# Nanobody edits against a MazG-like protein from Devosiaceae

The target was the NTP pyrophosphohydrolase MazG-like domain-containing protein from Devosiaceae.

Target sequence: MKPDKDAAQAQLAALTRAVGQVSDTYATRCDIDRDRDWAALKLSEETGELVAAFLKTTGRGRRAGESEDGLRQALEDEAADVLAMLLIFAKQNGIDLTAALERKWFRYLT

Starting nanobody (VHH), numbered sequentially along the chain: QVQLVETGGGLVQPGGSLRLSCTASGFTFRYTLMNWVRQAPGKGLEWLSRIIPKSGKAKYADSVKGRFTISRDNAKNTLYLQMNSLQPDDTAVYFCARERLGAFGGIDALDSWGQGTQVTVSS

Modelled complex:
Amino acid sequence: MKPDKDAAQAQLAALTRAVGQVSDTYATRCDIDRDRDWAALKLSEETGELVAAFLKTTGRGRRAGESEDGLRQALEDEAADVLAMLLIFAKQNGIDLTAALERKWFRYLT
Amino acid sequence: QVQLVETGGGLVQPGGSLRLSCTASGFTFRYTLMNWVRQAPGKGLEWLSRIIPKSGKAKYADSVKGRFTISRDNAKNTLYLQMNSLQPDDTAVYFCARERLGAFGGIDALDSWGQGTQVTVSS
Repeated sequence: MKPDKDAAQAQLAALTRAVGQVSDTYATRCDIDRDRDWAALKLSEETGELVAAFLKTTGRGRRAGESEDGLRQALEDEAADVLAMLLIFAKQNGIDLTAALERKWFRYLT
Repeated sequence: QVQLVETGGGLVQPGGSLRLSCTASGFTFRYTLMNWVRQAPGKGLEWLSRIIPKSGKAKYADSVKGRFTISRDNAKNTLYLQMNSLQPDDTAVYFCARERLGAFGGIDALDSWGQGTQVTVSS
């Protein structure tokens, strides 16, 4: 069963506006040069940090006395960072994520 | 893997100078705010300075303003702290630290730390 395309598109647009607003505020306050490569390179970096956080939750990788709740919070925070950078990247490059998902993935739904 | 390595600490007489270096790897240094923090014997952490990635614009704690200068070389992934007019109260372990994405200053904004380098100022 395919997701409601209009509802999915509206939610992604709202999230993209919100994370974009935070990014604009941060870049202005901190004078961040968001050049052509910035979103792509940050997305790659945050994805690596997500994988590292995941390994820690399964007892793999270095742990520094973190609690189980602390490891869970870090995993969730890294997932949010990856999603935020993907949404920003897609906006900067004119990518319609819902249309791409429909074409590439959802056409296989039964 | 994020890695920060401080060097350049040592023993210096009051009024002397030292330059600390911090070599960074495992993240996009040129997009990242970097900080120096110190911990004197038996004391808590004290934030010292922050430097903006591209412009190099910096902020300083009042305790070091005018004596310390933070700088960075983005081509070498290296952060520096030039410390002049050192006094015994500057004796501490000095850490470089990466600022978390989207945070706005303070010790709580720092998500990755070096091992620290000892600076000792003895009369």

All structures and effects reported here rest on computed predictions of the interface, not on measurements.

## Design 1: R30F

R30F, in CDR1, scored level with the starting nanobody, which remained the incumbent. The arginine had only grazed target D37 and L41, and the phenylalanine found no lasting contact. Neighboring binder Y31 also stopped packing against target K42, at no evident cost.

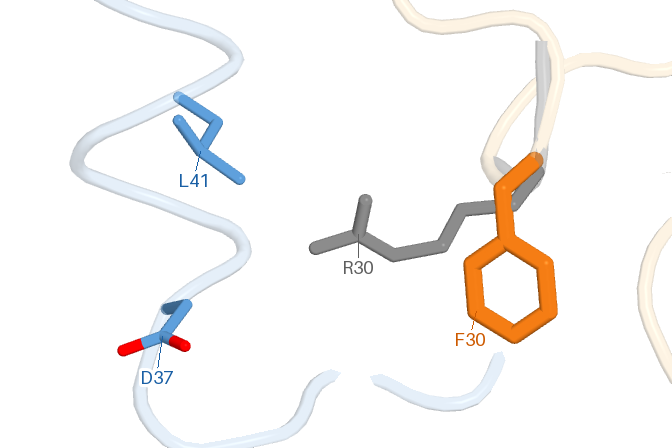
R30F beside target D37 and L41, with the old side chain in gray, the new one in orange and target residues in blue. Each close-up shows one of several predicted models, with close polar atoms joined by dashes; the description keeps to bonds found in a majority of the models.

## Design 2: R98S

R98S, in CDR3, decreased predicted affinity and was discarded. The arginine had formed salt bridges with E45 and E49, one turn apart on a target helix, whereas the serine could not be placed reliably. A short, neutral side chain probably lacked both the reach and the charge to engage these carboxylates.

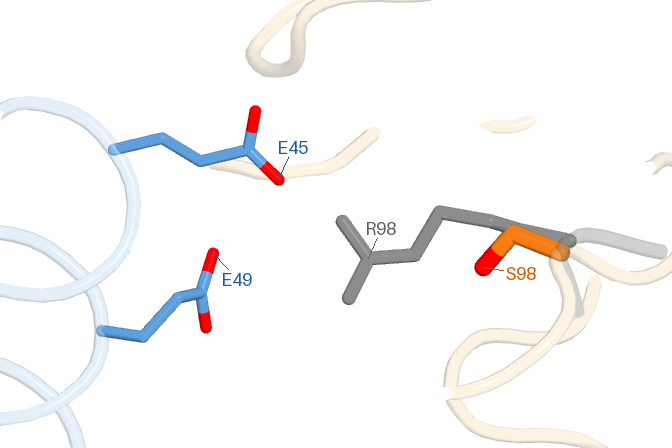
R98S with target E45 and E49.

## Design 3: R100N

The CDR3 edit R100N left the ranking essentially unchanged and was not kept. Binder R100 had made only marginal contact with target Y26, and the position of the asparagine was uncertain. Unlike R98, this arginine appeared to contribute little.

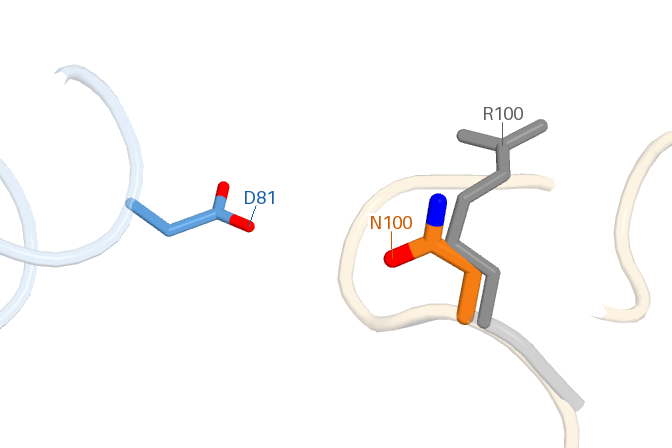
R100N shown with target D81.

## Design 4: F104I

With F104I in CDR3, predicted affinity held about steady, and the incumbent stayed. The phenylalanine had rested against target R29, which the smaller isoleucine only brushed. Aromatic packing here therefore seemed dispensable.

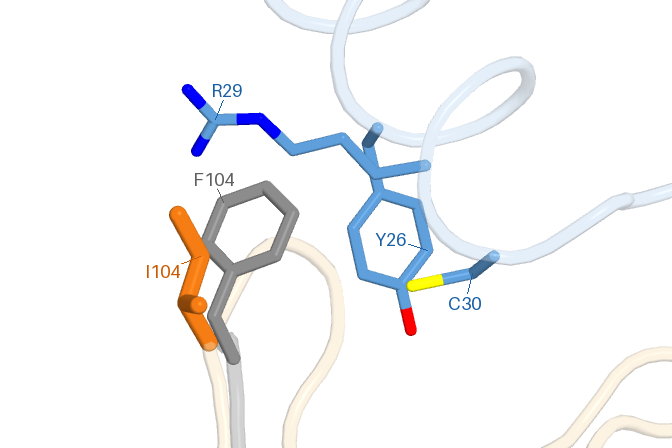
F104I near target Y26, R29 and C30.

## Design 5: Y31I

Y31I, in CDR1, ranked lower than the incumbent and was dropped. The tyrosine had packed against target D35, W38, L41 and K42, with hydrogen bonds to D35 and the W38 backbone. Isoleucine had no well-defined placement. It is hydrophobic but has neither a broad ring nor a hydroxyl, which may explain why it was a poor substitute.

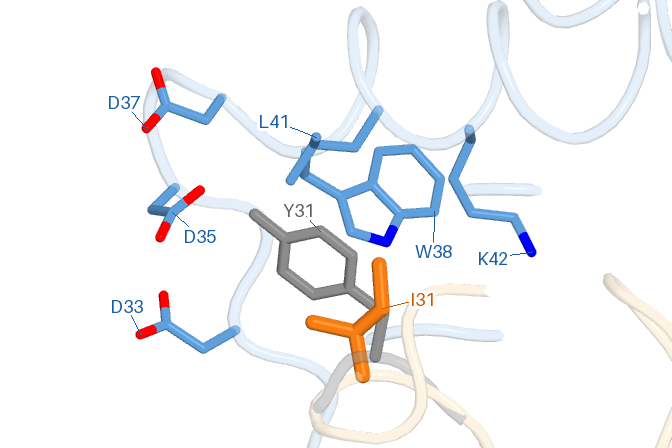
Y31I among target D35, W38, L41 and K42.

## Design 6: K54Y+S55F+F104W

Combining K54Y and S55F in CDR2 with F104W in CDR3 was computed to be unfavorable, and none was retained. In the incumbent, K54 lay against target D33, S55 hydrogen-bonded to target D31, and F104 contacted target R29. The prediction left all three new aromatic residues poorly located. Bulky rings may have suited the acidic target loop less well than lysine and serine, but the loss could not be assigned to one edit.

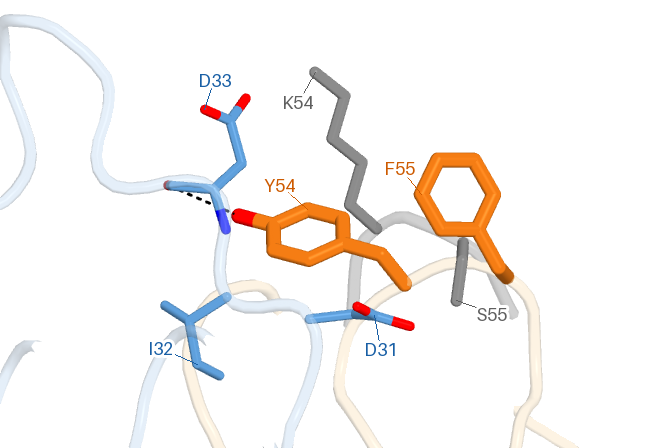
K54Y+S55F beside target D31, I32 and D33.

## Design 7: Y31G

The CDR1 edit Y31G scored below the incumbent, so the tyrosine stayed. Glycine removed the entire side chain that had met target D35, W38, L41 and K42, and its own position was unresolved. Together with Y31I, this suggested that the site depended on the packing or hydrogen bonding of tyrosine, or both.

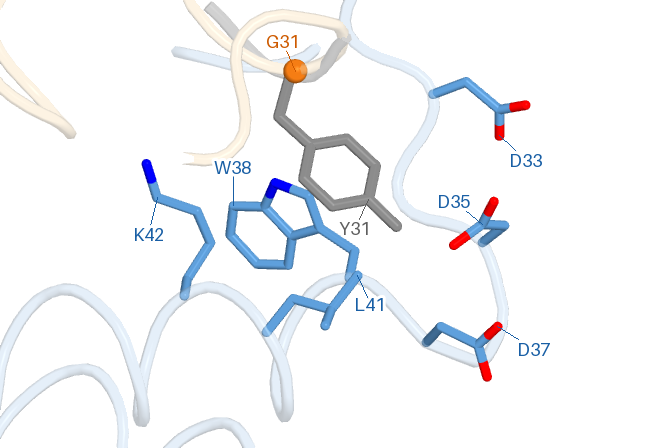
Y31G with target D35, W38, L41 and K42.

## Design 8: F104N

F104N, in CDR3, increased predicted affinity and gave a new incumbent. Packing against target R29 was replaced by a hydrogen bond to it, and the backbone of binder A103 gained another to the same arginine. An amide oxygen is a natural acceptor for a guanidinium group. Since the similarly sized isoleucine had made no difference, polarity was a likelier explanation than reduced bulk.

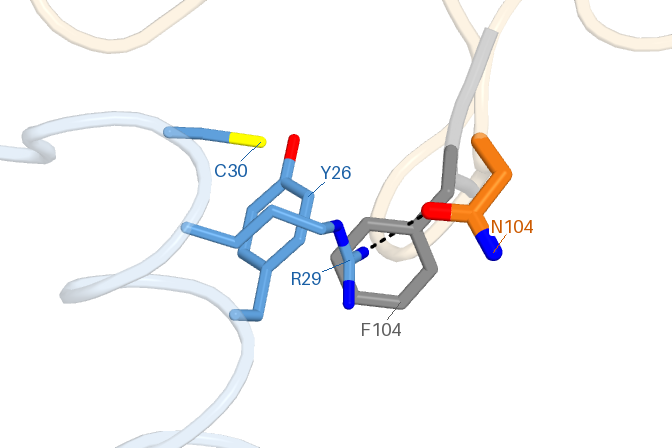
F104N near target Y26, R29 and C30.

## Design 9: R98N

R98N, in CDR3, scored far below the new incumbent and was rejected. The salt bridges to target E45 and E49 went with the arginine, and the asparagine could not be located with confidence. As with serine, a short polar residue appeared unable to replace a long cationic one.

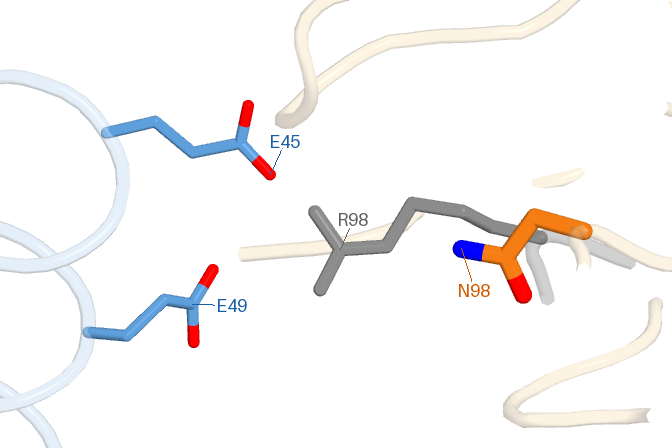
R98N with target E45 and E49.

## Design 10: T28I

The CDR1 edit T28I ranked higher and was carried forward with F104N. Threonine had packed against target L41 and hydrogen-bonded to target E45 through both its backbone and its side chain. Isoleucine kept only the backbone bond. The hydroxyl was evidently not required, but the contacts did not explain the gain.

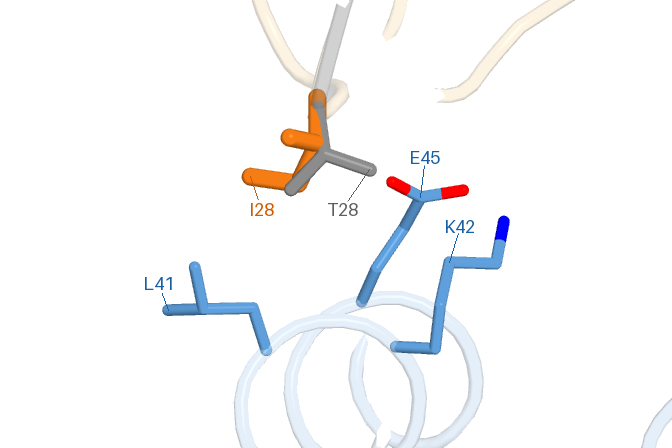
T28I beside target L41, K42 and E45.

## Design 11: G102F

G102F, in CDR3, was computed to be favorable and joined the incumbent. Glycine had made a backbone hydrogen bond to target R29. Phenylalanine instead lay against V22, S23 and Y26 along a target helix. Covering this largely nonpolar patch, where the binder position had offered no side chain, probably outweighed the lost bond.

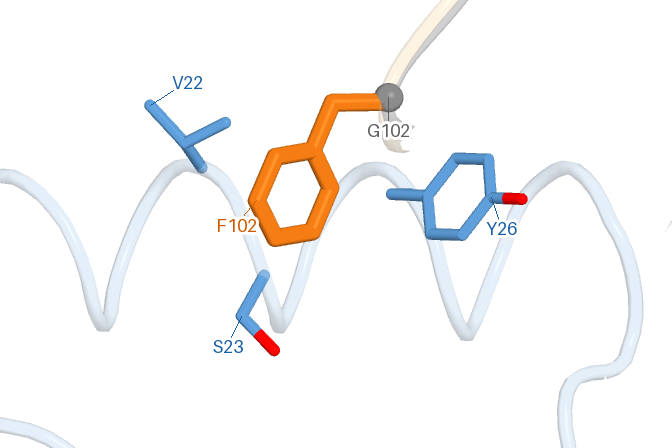
G102F with target V22, S23 and Y26.

## Design 12: R98Y

Predicted affinity decreased with R98Y in CDR3, and the arginine was retained. A hydrogen bond to target E45 replaced the salt bridges to E45 and E49. Elsewhere, binder I28 gained packing against E45, while binder L33 lost contact with target Y26. Tyrosine could reach the acidic patch, so the missing positive charge was a plausible cause of the decrease.

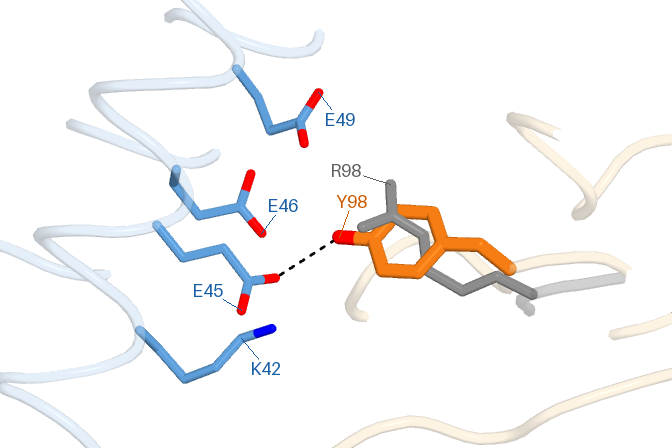
R98Y among target K42, E45, E46 and E49.

## Design 13: I28R+R50D+R98K

I28R+R50D+R98K, with one edit in each CDR, ranked far lower and was discarded. Beforehand, the I28 backbone had bonded to target E45, R50 had lightly touched target C30, and R98 had paired with target E45 and E49. None of the replacements was placed reliably. Keeping a positive charge at binder position 98 was insufficient in this combination, although lysine was never tested alone.

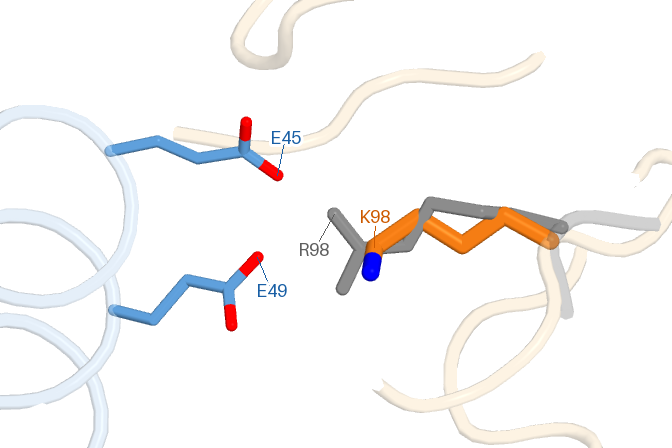
R98K with target E45 and E49.

## Design 14: S55N

S55N, in CDR2, was computed to be roughly neutral and was not adopted. Serine was by now only in slight contact with target D31, and asparagine made no persistent contact. The packing of binder K54 shifted from target D33 to D31, exchanging one aspartate of the loop for another.

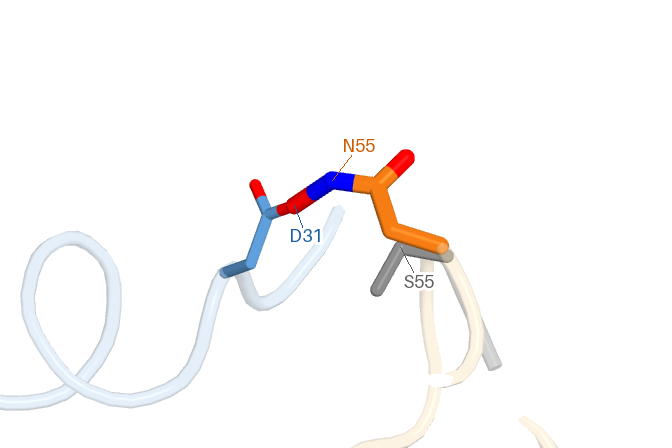
S55N beside target D31.

## Design 15: Y31F+R98A+L101M

Y31F in CDR1, together with R98A and L101M in CDR3, scored below the incumbent, and all three were dropped. F31 still packed against target W38, L41 and K42 but, lacking the hydroxyl, no longer engaged D35. A98 had no stable partner, and M101 contacted target Y26 and K42 where leucine had met K42 and E46.

Binder F27 also lost its packing against target E45, and binder I28 traded its backbone bond to E45 for packing. Binder R30 gained a salt bridge to target D35, and binder D111 no longer sat near the like-charged target E49. Losing R98 could account for the result, given the earlier edits there, but the three effects were not separated.

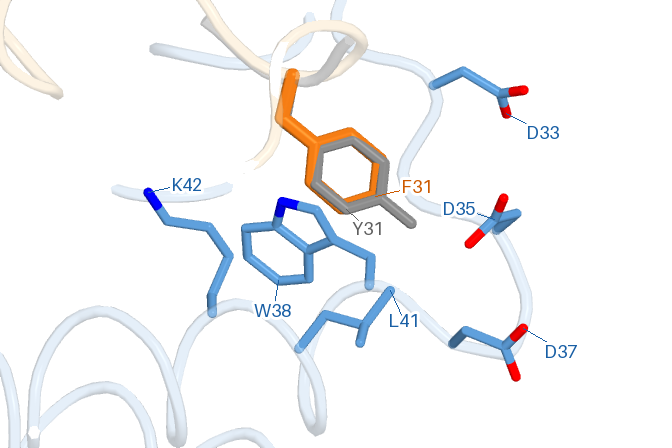
Y31F among target D35, W38, L41 and K42.

## Design 16: L33Y

The CDR1 edit L33Y caused a large decrease in predicted affinity and was rejected. Tyrosine contacted target Y26 and C30, just as leucine had. Elsewhere, binder L101 exchanged target K42 for D81, binder F102 gained target W38, and binder F27 lost target E45. The local contacts did not explain the drop, though these shifts suggested that the larger ring disturbed the seating of the loops.

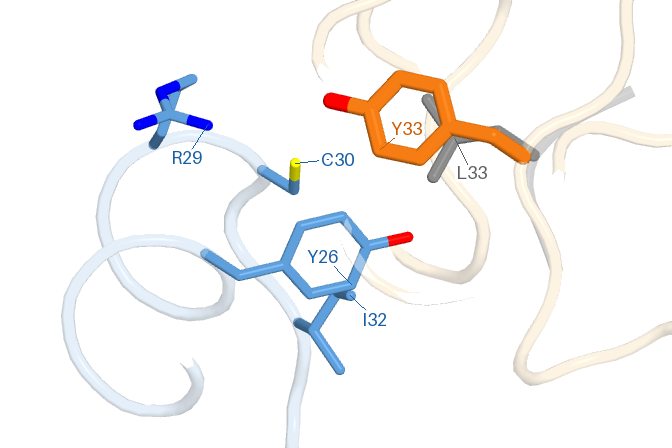
L33Y with target Y26, R29, C30 and I32.

## Design 17: I52L+S55N+L101F

I52L and S55N in CDR2, combined with L101F in CDR3, scored above the incumbent, and all three were carried forward. L52 preserved the packing against target C30 and D31. Where serine had only skimmed D31, N55 packed against it and formed backbone and side-chain hydrogen bonds. F101 kept the contacts of leucine with target K42 and E46 and added Y26, D81 and M85.

In exchange, binder F27 stopped packing against target E45, binder L33 lost target Y26, and binder R98 lost its salt bridge to E45. The broader ring and the new hydrogen bonds were both plausible sources of the gain, but no edit could be credited individually. S55N alone had been neutral, so any benefit from it presumably depended on its companions.

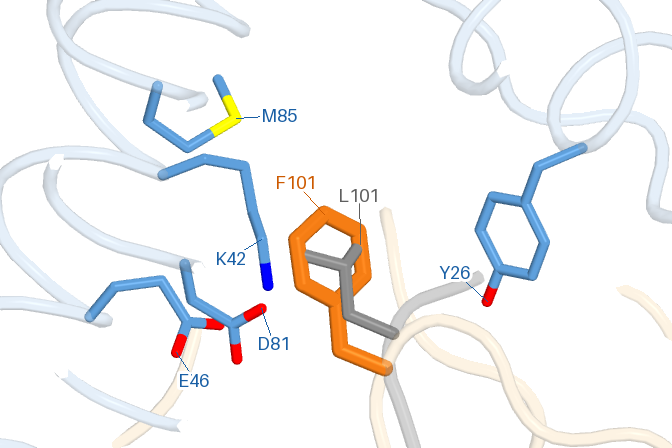
L101F among target Y26, K42, E46, D81 and M85.

## Design 18: D108G

D108G, in CDR3, ranked alongside the incumbent and was not kept. Neither aspartate nor glycine contacted the target consistently. Binder A103 gained a backbone hydrogen bond to target R29 and binder L52 lost its packing against target D31, with no appreciable net effect.

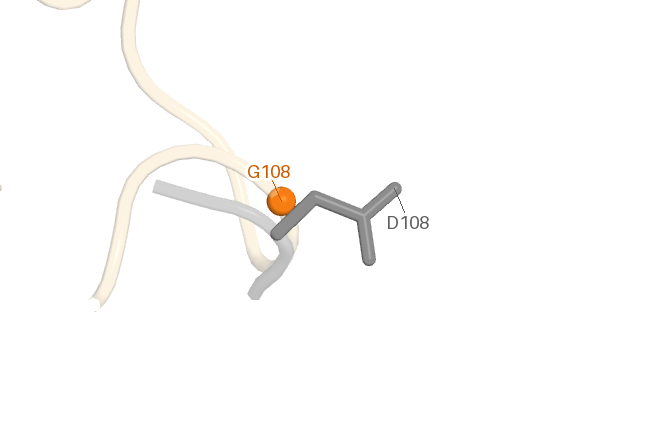
D108G, with no target residue close enough to be drawn.

## Final design: T28I+I52L+S55N+L101F+G102F+F104N

Design 17 was the best overall. It ranked far higher than the starting nanobody, and its interface was predicted with confidence.

Final sequence: QVQLVETGGGLVQPGGSLRLSCTASGFIFRYTLMNWVRQAPGKGLEWLSRILPKNGKAKYADSVKGRFTISRDNAKNTLYLQMNSLQPDDTAVYFCARERFFANGGIDALDSWGQGTQVTVSS

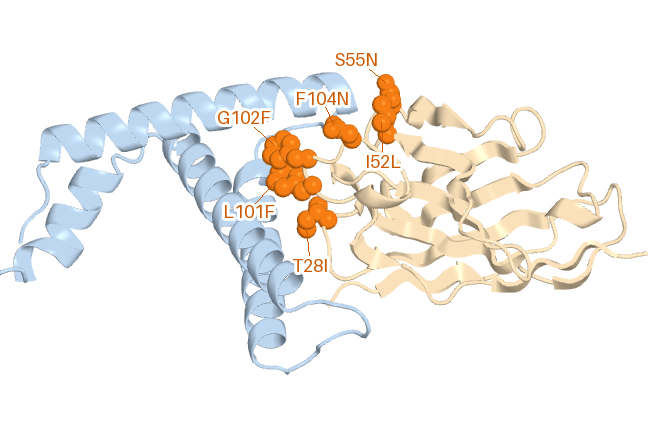
The final complex, with the target in pale blue, the binder in pale orange and the side chains that differ from the start as orange spheres.

## What the predictions favored against this target

Two original binder residues appeared to anchor the interface. Arginine was favored at position 98, opposite the target glutamates, although only its salt bridge to E49 persisted in the final complex. Tyrosine was favored at position 31, where it combined packing against target W38, L41 and K42 with hydrogen bonds to D35 and the W38 backbone. Nearby, isoleucine was preferred to threonine at binder position 28 and retained the backbone bond to target E45.

In CDR3, the predictions favored aromatic coverage of the target helices: F102 against V22, S23 and Y26, and, as part of a combined edit, F101 against Y26, K42, E46, D81 and M85. Asparagine was preferred to phenylalanine at binder position 104, though its bond to target R29 was not among the final contacts. Along target C30 to D33, the best design used aliphatic residues at binder positions 33, 52 and 53, with polar K54 and N55 facing the aspartates.

The edits to avoid, by these predictions, were replacing binder R98 with a neutral residue, removing the ring of Y31 and enlarging L33 to tyrosine. Aromatic residues introduced together at binder positions 54, 55 and 104 were also disfavored, as was the combination I28R+R50D+R98K.